The target is an anti-sigma factor antagonist from Chlorobiales, a member of a family that helps control bacterial transcription by binding anti-sigma factors. The site considered here poses a mixed chemical problem. Apolar side chains (I59, V63, M66, L94, I97) lie among small polar ones (S56, S57, S64, T67), with asparagines at N55, N71 and N93, an aromatic ring at Y26 and a positive charge at K30. A binder must therefore cover greasy surface without leaving polar groups unsatisfied, and must place any charge with care. The binder is a minibinder of 71 residues whose contacts come from three helices and the loops near them. Structures and effects alike are computed, the effects from interface scores, and nothing here has been tested by experiment.

Target sequence: MHVKEHEESGIVVLKLKGDLLGGDDYQTFKDTLKKYISEGKKDFVIDLRKVTYINSSGIGMLVSGMTTVTNAEGTFKLANVEQNIHNVFTITNLISIFDVYETLEDALNAE

Starting binder sequence: MSEEEFLEEFKEDLVEAMPEGKLEELREQVDENPEEFRFLREDFRESYGVSLDDFIDEALELAEEKKRRRQ

The predicted pose of the binder on its target:
Amino acid sequence: MHVKEHEESGIVVLKLKGDLLGGDDYQTFKDTLKKYISEGKKDFVIDLRKVTYINSSGIGMLVSGMTTVTNAEGTFKLANVEQNIHNVFTITNLISIFDVYETLEDALNAE
Amino acid sequence: MSEEEFLEEFKEDLVEAMPEGKLEELREQVDENPEEFRFLREDFRESYGVSLDDFIDEALELAEEKKRRRQ
């Protein structure tokens, strides 16, 4: 997994690329979130457009990231959840715990 | 981080993140729809080395423990 970081209008955008399989990617992702939170930046959009595959460990990584951000009183939004990834979220009913948007622009304009 | 430590952290994070009643709904859906969840059980075993069913049961127990501590 690779992460590209930038800010849009005070929101941290994390663009994930590749397979989300947990393991070392989990620690990298959590450290990135904690870095921004320590800087006082606690509103995030996670862009999944370039994510090709996600397993149960990858879902666990996203849940842990959301908990980390919400415990810091921030926001954690998902954008560009593709059809194949959306089906995993739907069958587990995890879509109900994430704030999900069809596009990055929709996620950035929410609230 | 070991697989056991990661799984424990995931369980705690999931219990914290799940809206009230949603973890119970998940337990019920998995029990009532064994064929729909067969792939997820296989994936969970491959990813974490433990049973999805045991994980959900442990998460439910943790959620109940947290409720009792608030009372």

Each step below applies one or more replacements to the incumbent, the best design so far.

## Step 1: M1→I, L14→E and E16→D

M1 lies in the N-terminal loop of the binder and rests on the target's Y26. L14 and E16 are on helix 1, where L14 makes slight contact with V63 and L94, and E16 with N71. The replacements alter the shape of the first side chain, put a charge in place of an apolar group at the second, and shorten an acid at the third.

Following M1→I, L14→E and E16→D, this binder is predicted to bind the target less tightly, and the starting design remains the incumbent. The model places none of the new side chains reliably. A negative charge facing V63 and L94 is a likely part of the cost, though the three changes cannot be separated.

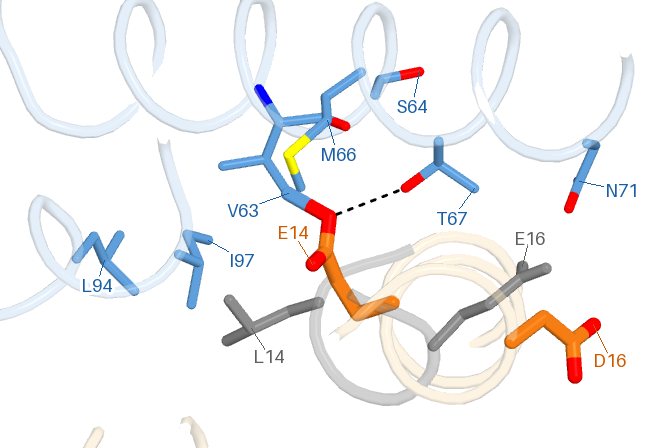
L14→E and E16→D near V63, L94 and N71 of the target, with the old side chains in gray, the new ones in orange and the target's residues in blue. Dashes in these pictures mark polar contacts in a single prediction; the text follows the consensus of the predictions, so the two can differ.

## Step 2: Y48→L

Y48, on helix 3, lies against S56 and S57 of the target, and its side chain hydrogen-bonds to the backbone of S56. Leucine keeps an apolar side chain here but has neither ring nor hydroxyl.

Once Y48→L is made, the binder is predicted to grip the target more tightly than the incumbent does, so L48 is carried forward. L48 still covers S56 and S57. Nearby, the binder's D43 now also touches S56, and S47 hydrogen-bonds to N55. The inference is that the tyrosine's hydroxyl is dispensable and that an apolar side chain suffices at this position.

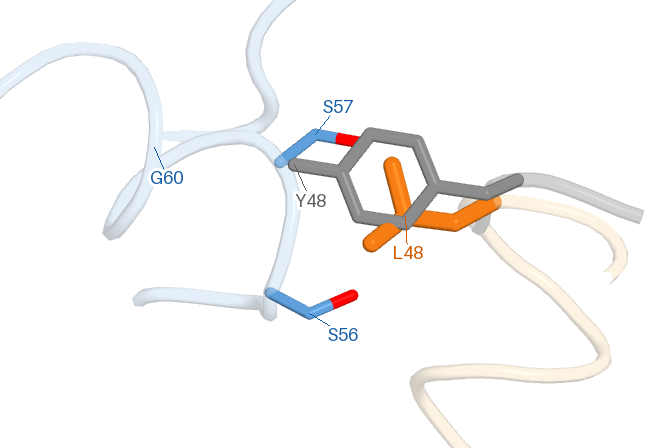
Y48→L beside S56, S57 and G60 of the target.

## Step 3: F6→R, S47→D and L48→Y

F6, on helix 1, contacts Y26, S57 and G60. On helix 3, S47 hydrogen-bonds to N55 and L48 covers S56 and S57. The replacements bring a positive charge to position 6 and a negative one to position 47, and restore the tyrosine that step 2 removes.

The computed verdict on this variant is destabilizing for binding, and strongly so; the incumbent stands. None of the three new side chains has a dependable position in the model. Exchanging an apolar ring for a charged arginine at position 6 probably contributes, but the shares of the three changes remain unknown.

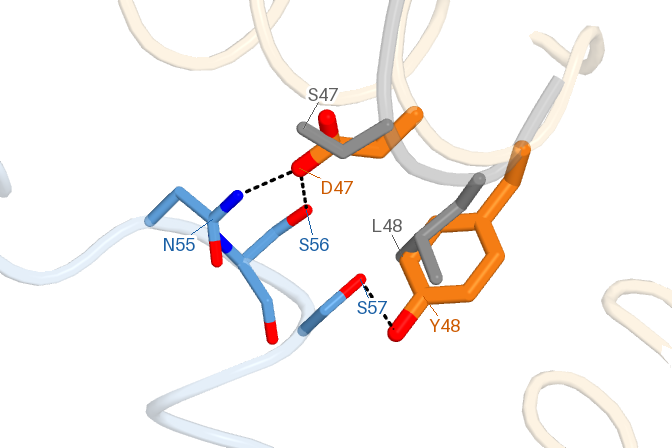
S47→D and L48→Y beside N55, S56 and S57 of the target.

## Step 4: E9→P

E9 sits on helix 1, where it forms a salt bridge with K30 of the target and hydrogen-bonds to Y26 and S64. Proline is uncharged and fits poorly within a helix.

Following E9→P, this binder is predicted to bind the target less tightly, and E9 stays. P9 keeps no lasting contact with the target. The simplest reading is that K30 loses its partner of opposite charge.

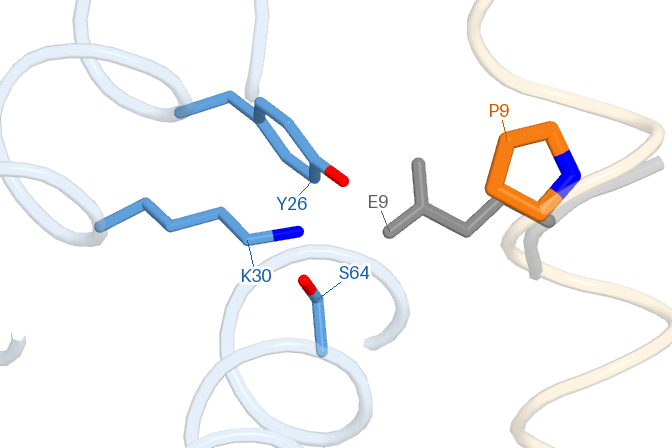
E9→P near Y26, K30 and S64 of the target.

## Step 5: D43→T

D43, on helix 3, touches N55 and S56. Its side chain hydrogen-bonds to both the side chain and the backbone of S56, and its own backbone also bonds to S56. Threonine can still form hydrogen bonds but carries no charge.

Once D43→T is made, the binder is predicted to grip the target far more loosely than the incumbent does, and D43 is retained. The model gives T43 no trustworthy placement, so its contacts cannot be read. It seems likely that a hydroxyl is a poor substitute for the carboxylate here.

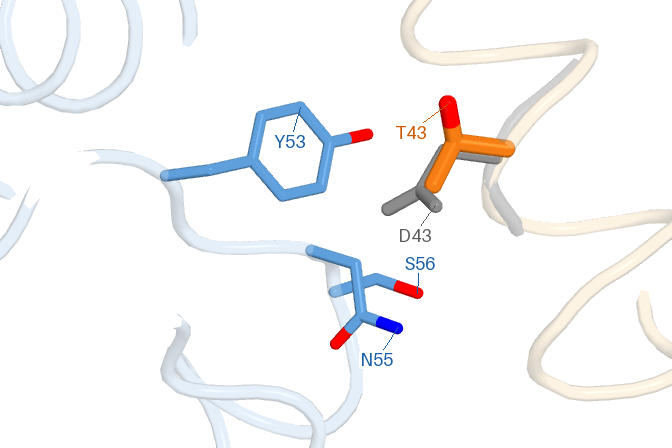
D43→T near Y53, N55 and S56 of the target, with the variant laid onto the earlier design's pose.

## Step 6: E9→D, D13→A and L48→F

On helix 1, E9 pairs with K30 and hydrogen-bonds to Y26 and S64, while D13 lies against S64 and T67. On helix 3, L48 covers S56 and S57. The replacements shorten one acid, turn another into a small apolar residue, and exchange leucine for an aromatic ring.

The computed verdict on this variant is stabilizing for binding, and all three replacements enter the incumbent. D9 keeps every partner of E9, and F48 covers the same serines as L48. A13 still meets S64 and T67 and now reaches V63 as well. L40 loses its contact with T92, and D43 its packing against S56. Removing a charge beside V63 may help, but no variant isolates any of the three changes.

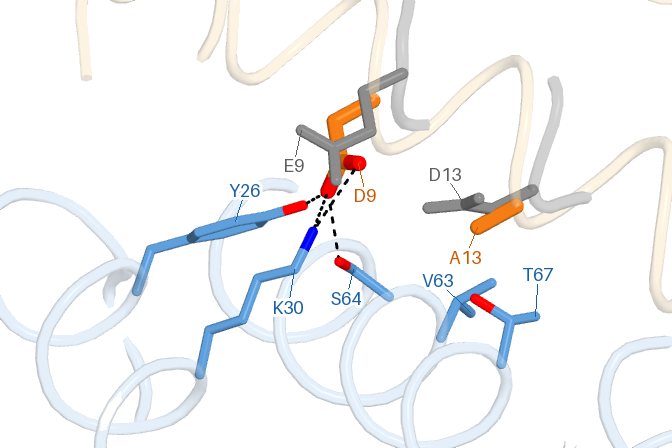
E9→D and D13→A near Y26, K30, V63, S64 and T67 of the target.

## Step 7: K22→N

K22 is on helix 2, and its contact with the target comes from its backbone, which hydrogen-bonds to N93. Asparagine is shorter and neutral.

Following K22→N, this binder is predicted to bind the target less tightly, and K22 stays. N22 hydrogen-bonds to S96 instead, and the bond to N93 is gone. One polar contact replaces another, so the contacts alone do not settle why the prediction worsens.

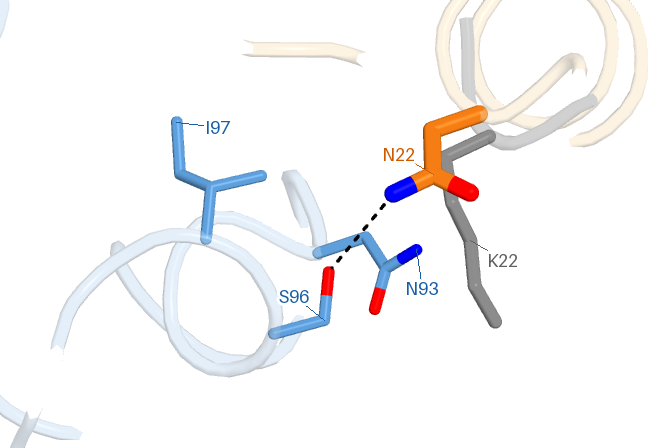
K22→N near N93, S96 and I97 of the target.

## Step 8: A13→G

A13, in place since step 6, lies on helix 1 against V63, S64 and T67. Glycine removes its only side-chain carbon.

Once A13→G is made, the binder is predicted to grip the target much more loosely than the incumbent does, and A13 is kept. G13 only grazes V63 and T67 and no longer meets S64. The loss of the methyl group, small as it is, probably leaves this surface poorly covered.

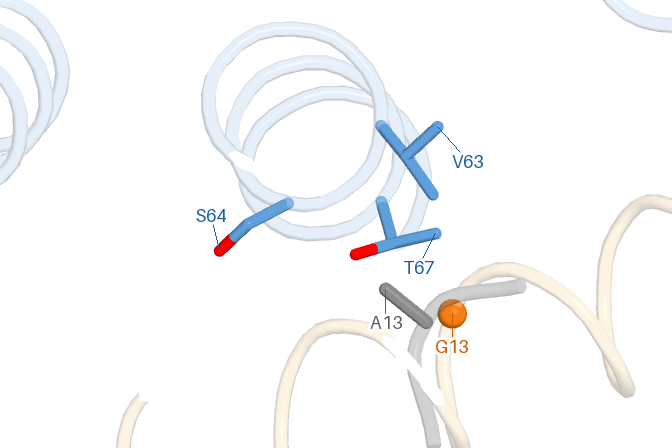
A13→G beside V63, S64 and T67 of the target.

## Step 9: D43→Q

D43 on helix 3 still touches N55, and its side chain hydrogen-bonds to the side chain and backbone of S56. Glutamine is polar like aspartate, but longer and uncharged.

The computed verdict on this variant is strongly destabilizing for binding, so D43 remains. Q43 has no reliable position in the model. As with threonine in step 5, polarity alone appears not to replace a short, negatively charged side chain.

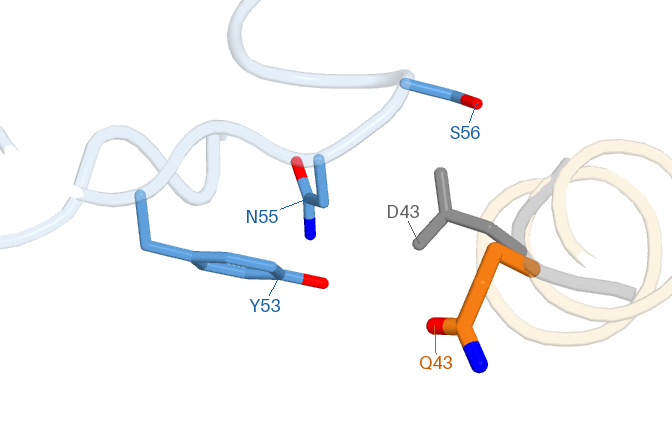
D43→Q near Y53, N55 and S56 of the target, with the variant laid onto the earlier design's pose.

## Step 10: F37→P

F37, on helix 3, places its aromatic ring against I91 of the target. Proline is smaller, has no aromatic ring, and is awkward within a helix.

Following F37→P, this binder is predicted to bind the target far less tightly, and F37 is kept. P37 holds no stable contact. M18 now reaches L94 and L40 reaches I91, yet these additions do not make up the difference. The lost apolar contact with I91 is a probable cause.

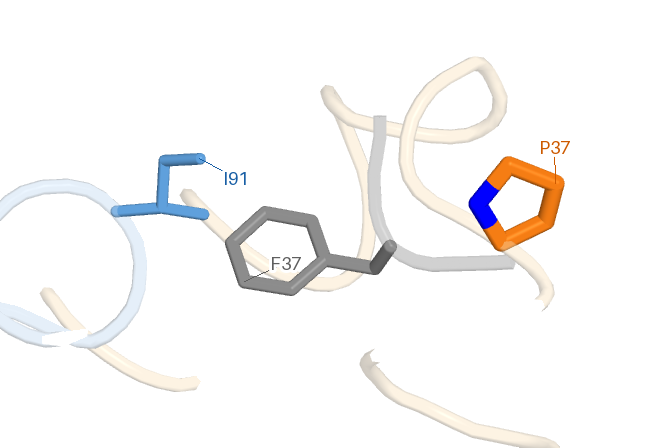
F37→P beside I91 of the target.

## Step 11: D43→P

D43 has the same role as in step 9, touching N55 and hydrogen-bonding through its side chain to the side chain and backbone of S56. Proline offers no polar side chain at all.

Once D43→P is made, the binder is predicted to hold the target far more loosely than the incumbent does, and the aspartate stays. P43 cannot be placed with confidence. The result fits a need for the carboxylate, since proline, like threonine and glutamine, lacks one.

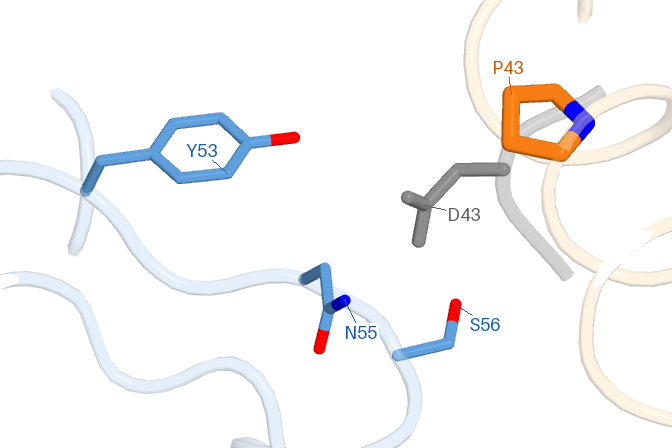
D43→P near Y53, N55 and S56 of the target, with the variant laid onto the earlier design's pose.

## Step 12: F6→Q and E20→D

F6 on helix 1 lies over Y26, S57 and G60. E20 is in a loop and has no lasting contact with the target. The first replacement exchanges an aromatic ring for a polar amide; the second shortens an acid.

The computed verdict on this variant is stabilizing for binding, and both replacements join the incumbent. The side chain of Q6 hydrogen-bonds to the backbone of G23, while its own backbone bonds to Y26, which it still touches. The backbone of F10 also bonds to Y26, and M18 meets L94. D20, like E20, stays clear of the target. An amide probably suits the polar groups around position 6 better than a ring does, although E20→D is not tested apart from it.

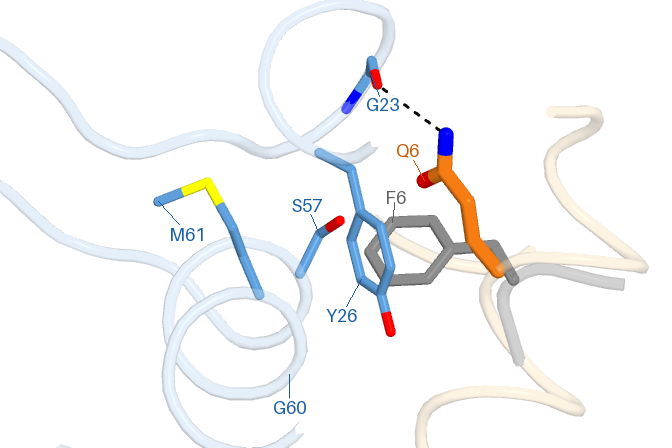
F6→Q near G23, Y26, S57, G60 and M61 of the target.

## Step 13: Q29→N

Q29, on helix 2, is at the margin of the interface and only brushes I91. Asparagine has the same amide on a shorter side chain.

Following Q29→N, this binder is predicted to bind the target more tightly, and N29 is carried forward. N29 touches I91 as lightly as Q29 does. The differences lie elsewhere: Q6 gains a hydrogen bond to S57, A17 meets I97, and M18 moves from L94 to N93, while S47 loses its bond to N55. The contacts at position 29 do not explain the gain.

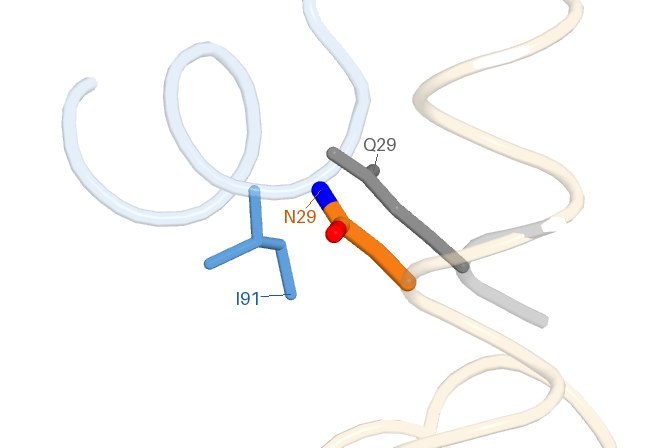
Q29→N beside I91 of the target.

## Step 14: L14→M and F48→L

L14 on helix 1 is in slight contact with V63 and L94, and F48 on helix 3 covers S56 and S57. Both replacements exchange one apolar side chain for another, and the second restores the leucine of step 2.

Once L14→M and F48→L are made, the binder is predicted to grip the target far more loosely than the incumbent does, which therefore stands. M14 sits more firmly on L94, and L48 covers the same serines as F48. L40 regains T92, and D43 and S47 touch S56 and N55. Against this, Q6 loses its bond to S57 and M18 its contact with N93. The contacts do not account for so large a drop, nor show which replacement causes it.

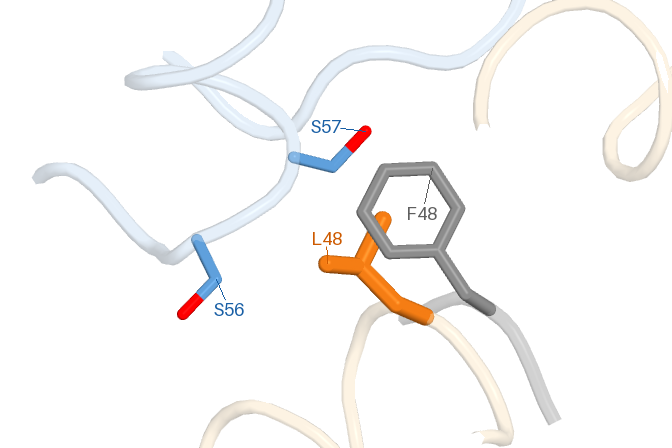
F48→L beside S56 and S57 of the target.

## Step 15: E16→D, A17→T and F44→A

E16 and A17 are on helix 1, where E16 hydrogen-bonds to N71 and A17 lies against I97. F44, on helix 3, rests on S56. The replacements shorten an acid, enlarge a small residue and add a hydroxyl to it, and strip away an aromatic ring.

The computed verdict on this variant is strongly destabilizing for binding, and the incumbent is unchanged. D16 no longer reaches the target, and A44 only skims S56. T17 touches more, meeting M66, T67 and I97. F10 gains I59, F39 gains Y53 and D43 touches S56, while A13 loses S64. The shorter acid and the missing ring are plausible causes, but they are not separated.

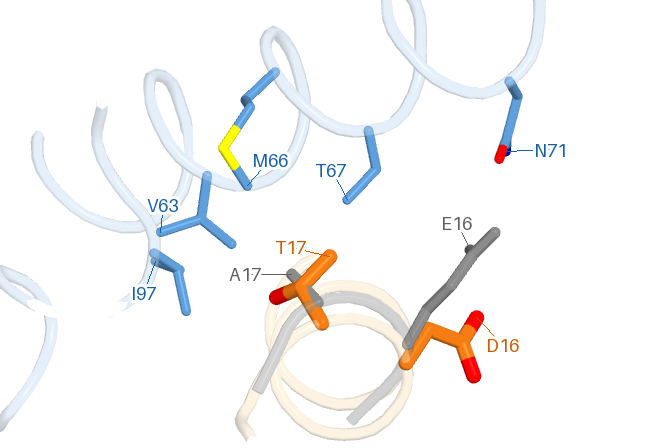
E16→D and A17→T near V63, M66, T67, N71 and I97 of the target.

## Step 16: Q6→F and L26→Q

Q6 on helix 1 hydrogen-bonds through its side chain to S57 and the backbone of G23, and through its backbone to Y26, which it also touches. L26 on helix 2 lies against T92. The first replacement restores the original phenylalanine; the second makes an apolar position polar.

Following Q6→F and L26→Q, this binder is predicted to bind the target far less tightly, and neither is adopted. F6 covers Y26, S57, G60 and M61, but without hydrogen bonds. Q26 keeps T92 and bonds to N93 and the backbone of I91. M1 loses Q27, D9 its packing on Y26, and F10 its backbone bond to Y26. Losing the amide at position 6 is a likely factor, with the share of L26→Q unresolved.

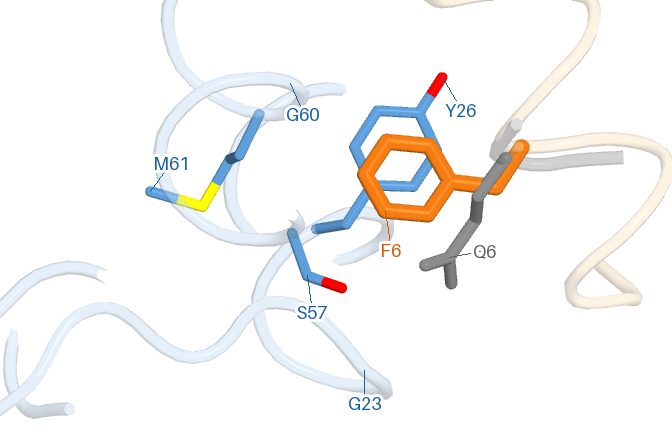
Q6→F near G23, Y26, S57, G60 and M61 of the target.

## Step 17: A13→K and F48→L

A13 on helix 1 lies against V63, S64 and T67, and F48 on helix 3 against S56 and S57. Lysine is long and positively charged; leucine again replaces the ring at position 48.

Once A13→K and F48→L are made, the binder is predicted to hold the target much more loosely than the incumbent does, so A13 and F48 stay. Neither new side chain is placed reliably. A long, charged group probably fits badly where a methyl group lies against V63, but the pairing leaves this uncertain.

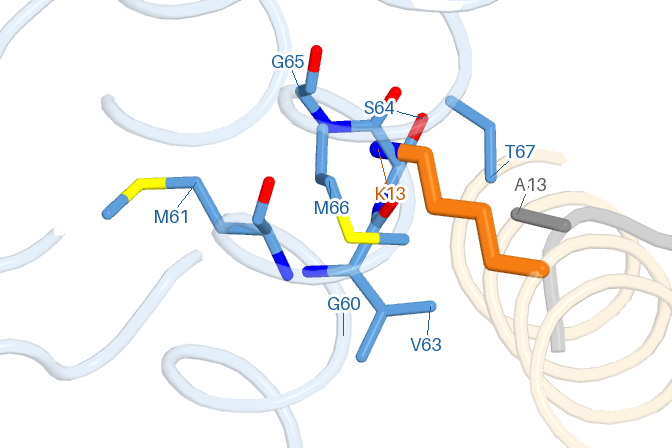
A13→K near V63, S64 and T67 of the target, with the variant laid onto the earlier design's pose.

## Step 18: Q6→L, E25→H and E36→Y

Q6 keeps the hydrogen bonds described in step 16. E25 on helix 2 hydrogen-bonds to N93, and E36 on helix 3 only skirts I91. The replacements make position 6 apolar and exchange two acids for ring-bearing side chains.

The computed verdict on this variant is strongly destabilizing for binding, and the incumbent is retained. L6 touches G23 and Y26 but forms no hydrogen bonds. H25 rests on N93 without bonding to it, and Y36 meets I91 as faintly as E36 does. F10 gains I59, M18 gains L94, and N29 bonds to the backbone of I91, while A17 loses I97 and K22 its backbone bond to N93. The lost polar contacts at positions 6 and 25 are a reasonable explanation, though not a divisible one.

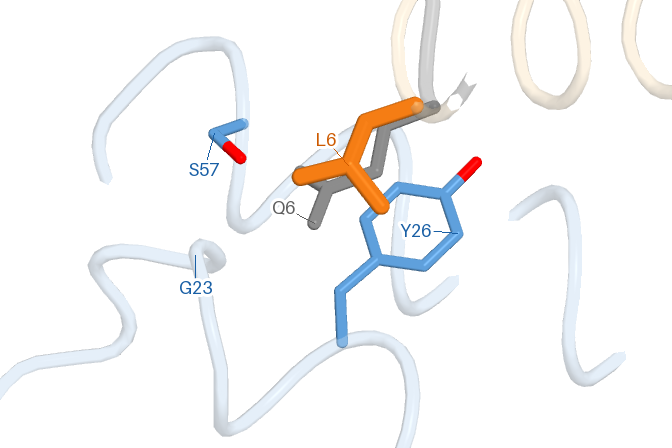
Q6→L near G23, Y26 and S57 of the target.

## The final design

The best design overall is the incumbent set in step 13. It differs from the start by F6→Q, E9→D, D13→A, E20→D, Q29→N and Y48→F, and is predicted to bind far more tightly than the starting design.

Final binder sequence: MSEEEQLEDFKEALVEAMPDGKLEELRENVDENPEEFRFLREDFRESFGVSLDDFIDEALELAEEKKRRRQ

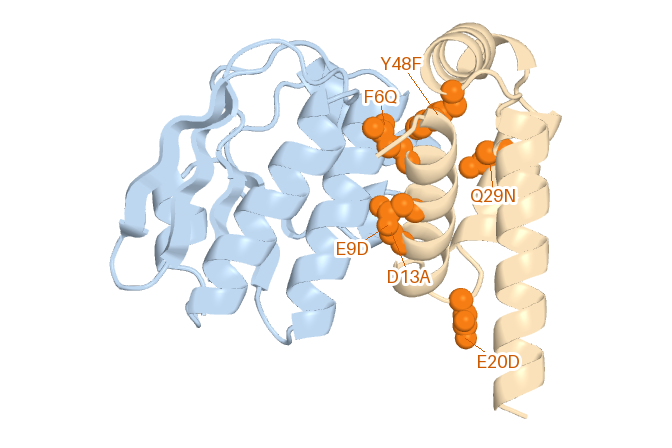
The whole final complex, with the target in pale blue, the binder in pale orange and the side chains that differ from the start as orange spheres.

## What this target asks of a binder

The predictions speak most clearly at position 43, which calls for aspartate beside N55 and S56. Threonine, glutamine and proline, each tried alone, are all predicted to be far worse. Position 9 favors an acid facing K30, Y26 and S64: proline alone is unfavorable, while aspartate preserves the contacts of glutamate. Position 37 favors phenylalanine against I91, though only proline is tested there.

Position 13 wants a small apolar side chain against V63, S64 and T67. Glycine alone is too little, and lysine also fares badly, though in company with another change. Position 6 appears to favor glutamine, which can bond to G23 and S57; phenylalanine, leucine and arginine all do worse there, but always alongside other replacements. Position 48 favors an apolar residue over S56 and S57. Leucine improves on tyrosine when tested alone, whereas the choice between leucine and phenylalanine stays open.

Other lessons are weaker. K22 is better kept than changed to asparagine, and N29 is preferred to Q29, but the contacts explain neither. The evidence at L14, E16, A17, E25, L26 and F44 comes only from combined replacements, so keeping these residues is a cautious choice and not a demonstrated need. Above all, the predictions advise against proline at the helical contact positions tested, against removing the acids that face K30 and S56, and against placing charge beside V63.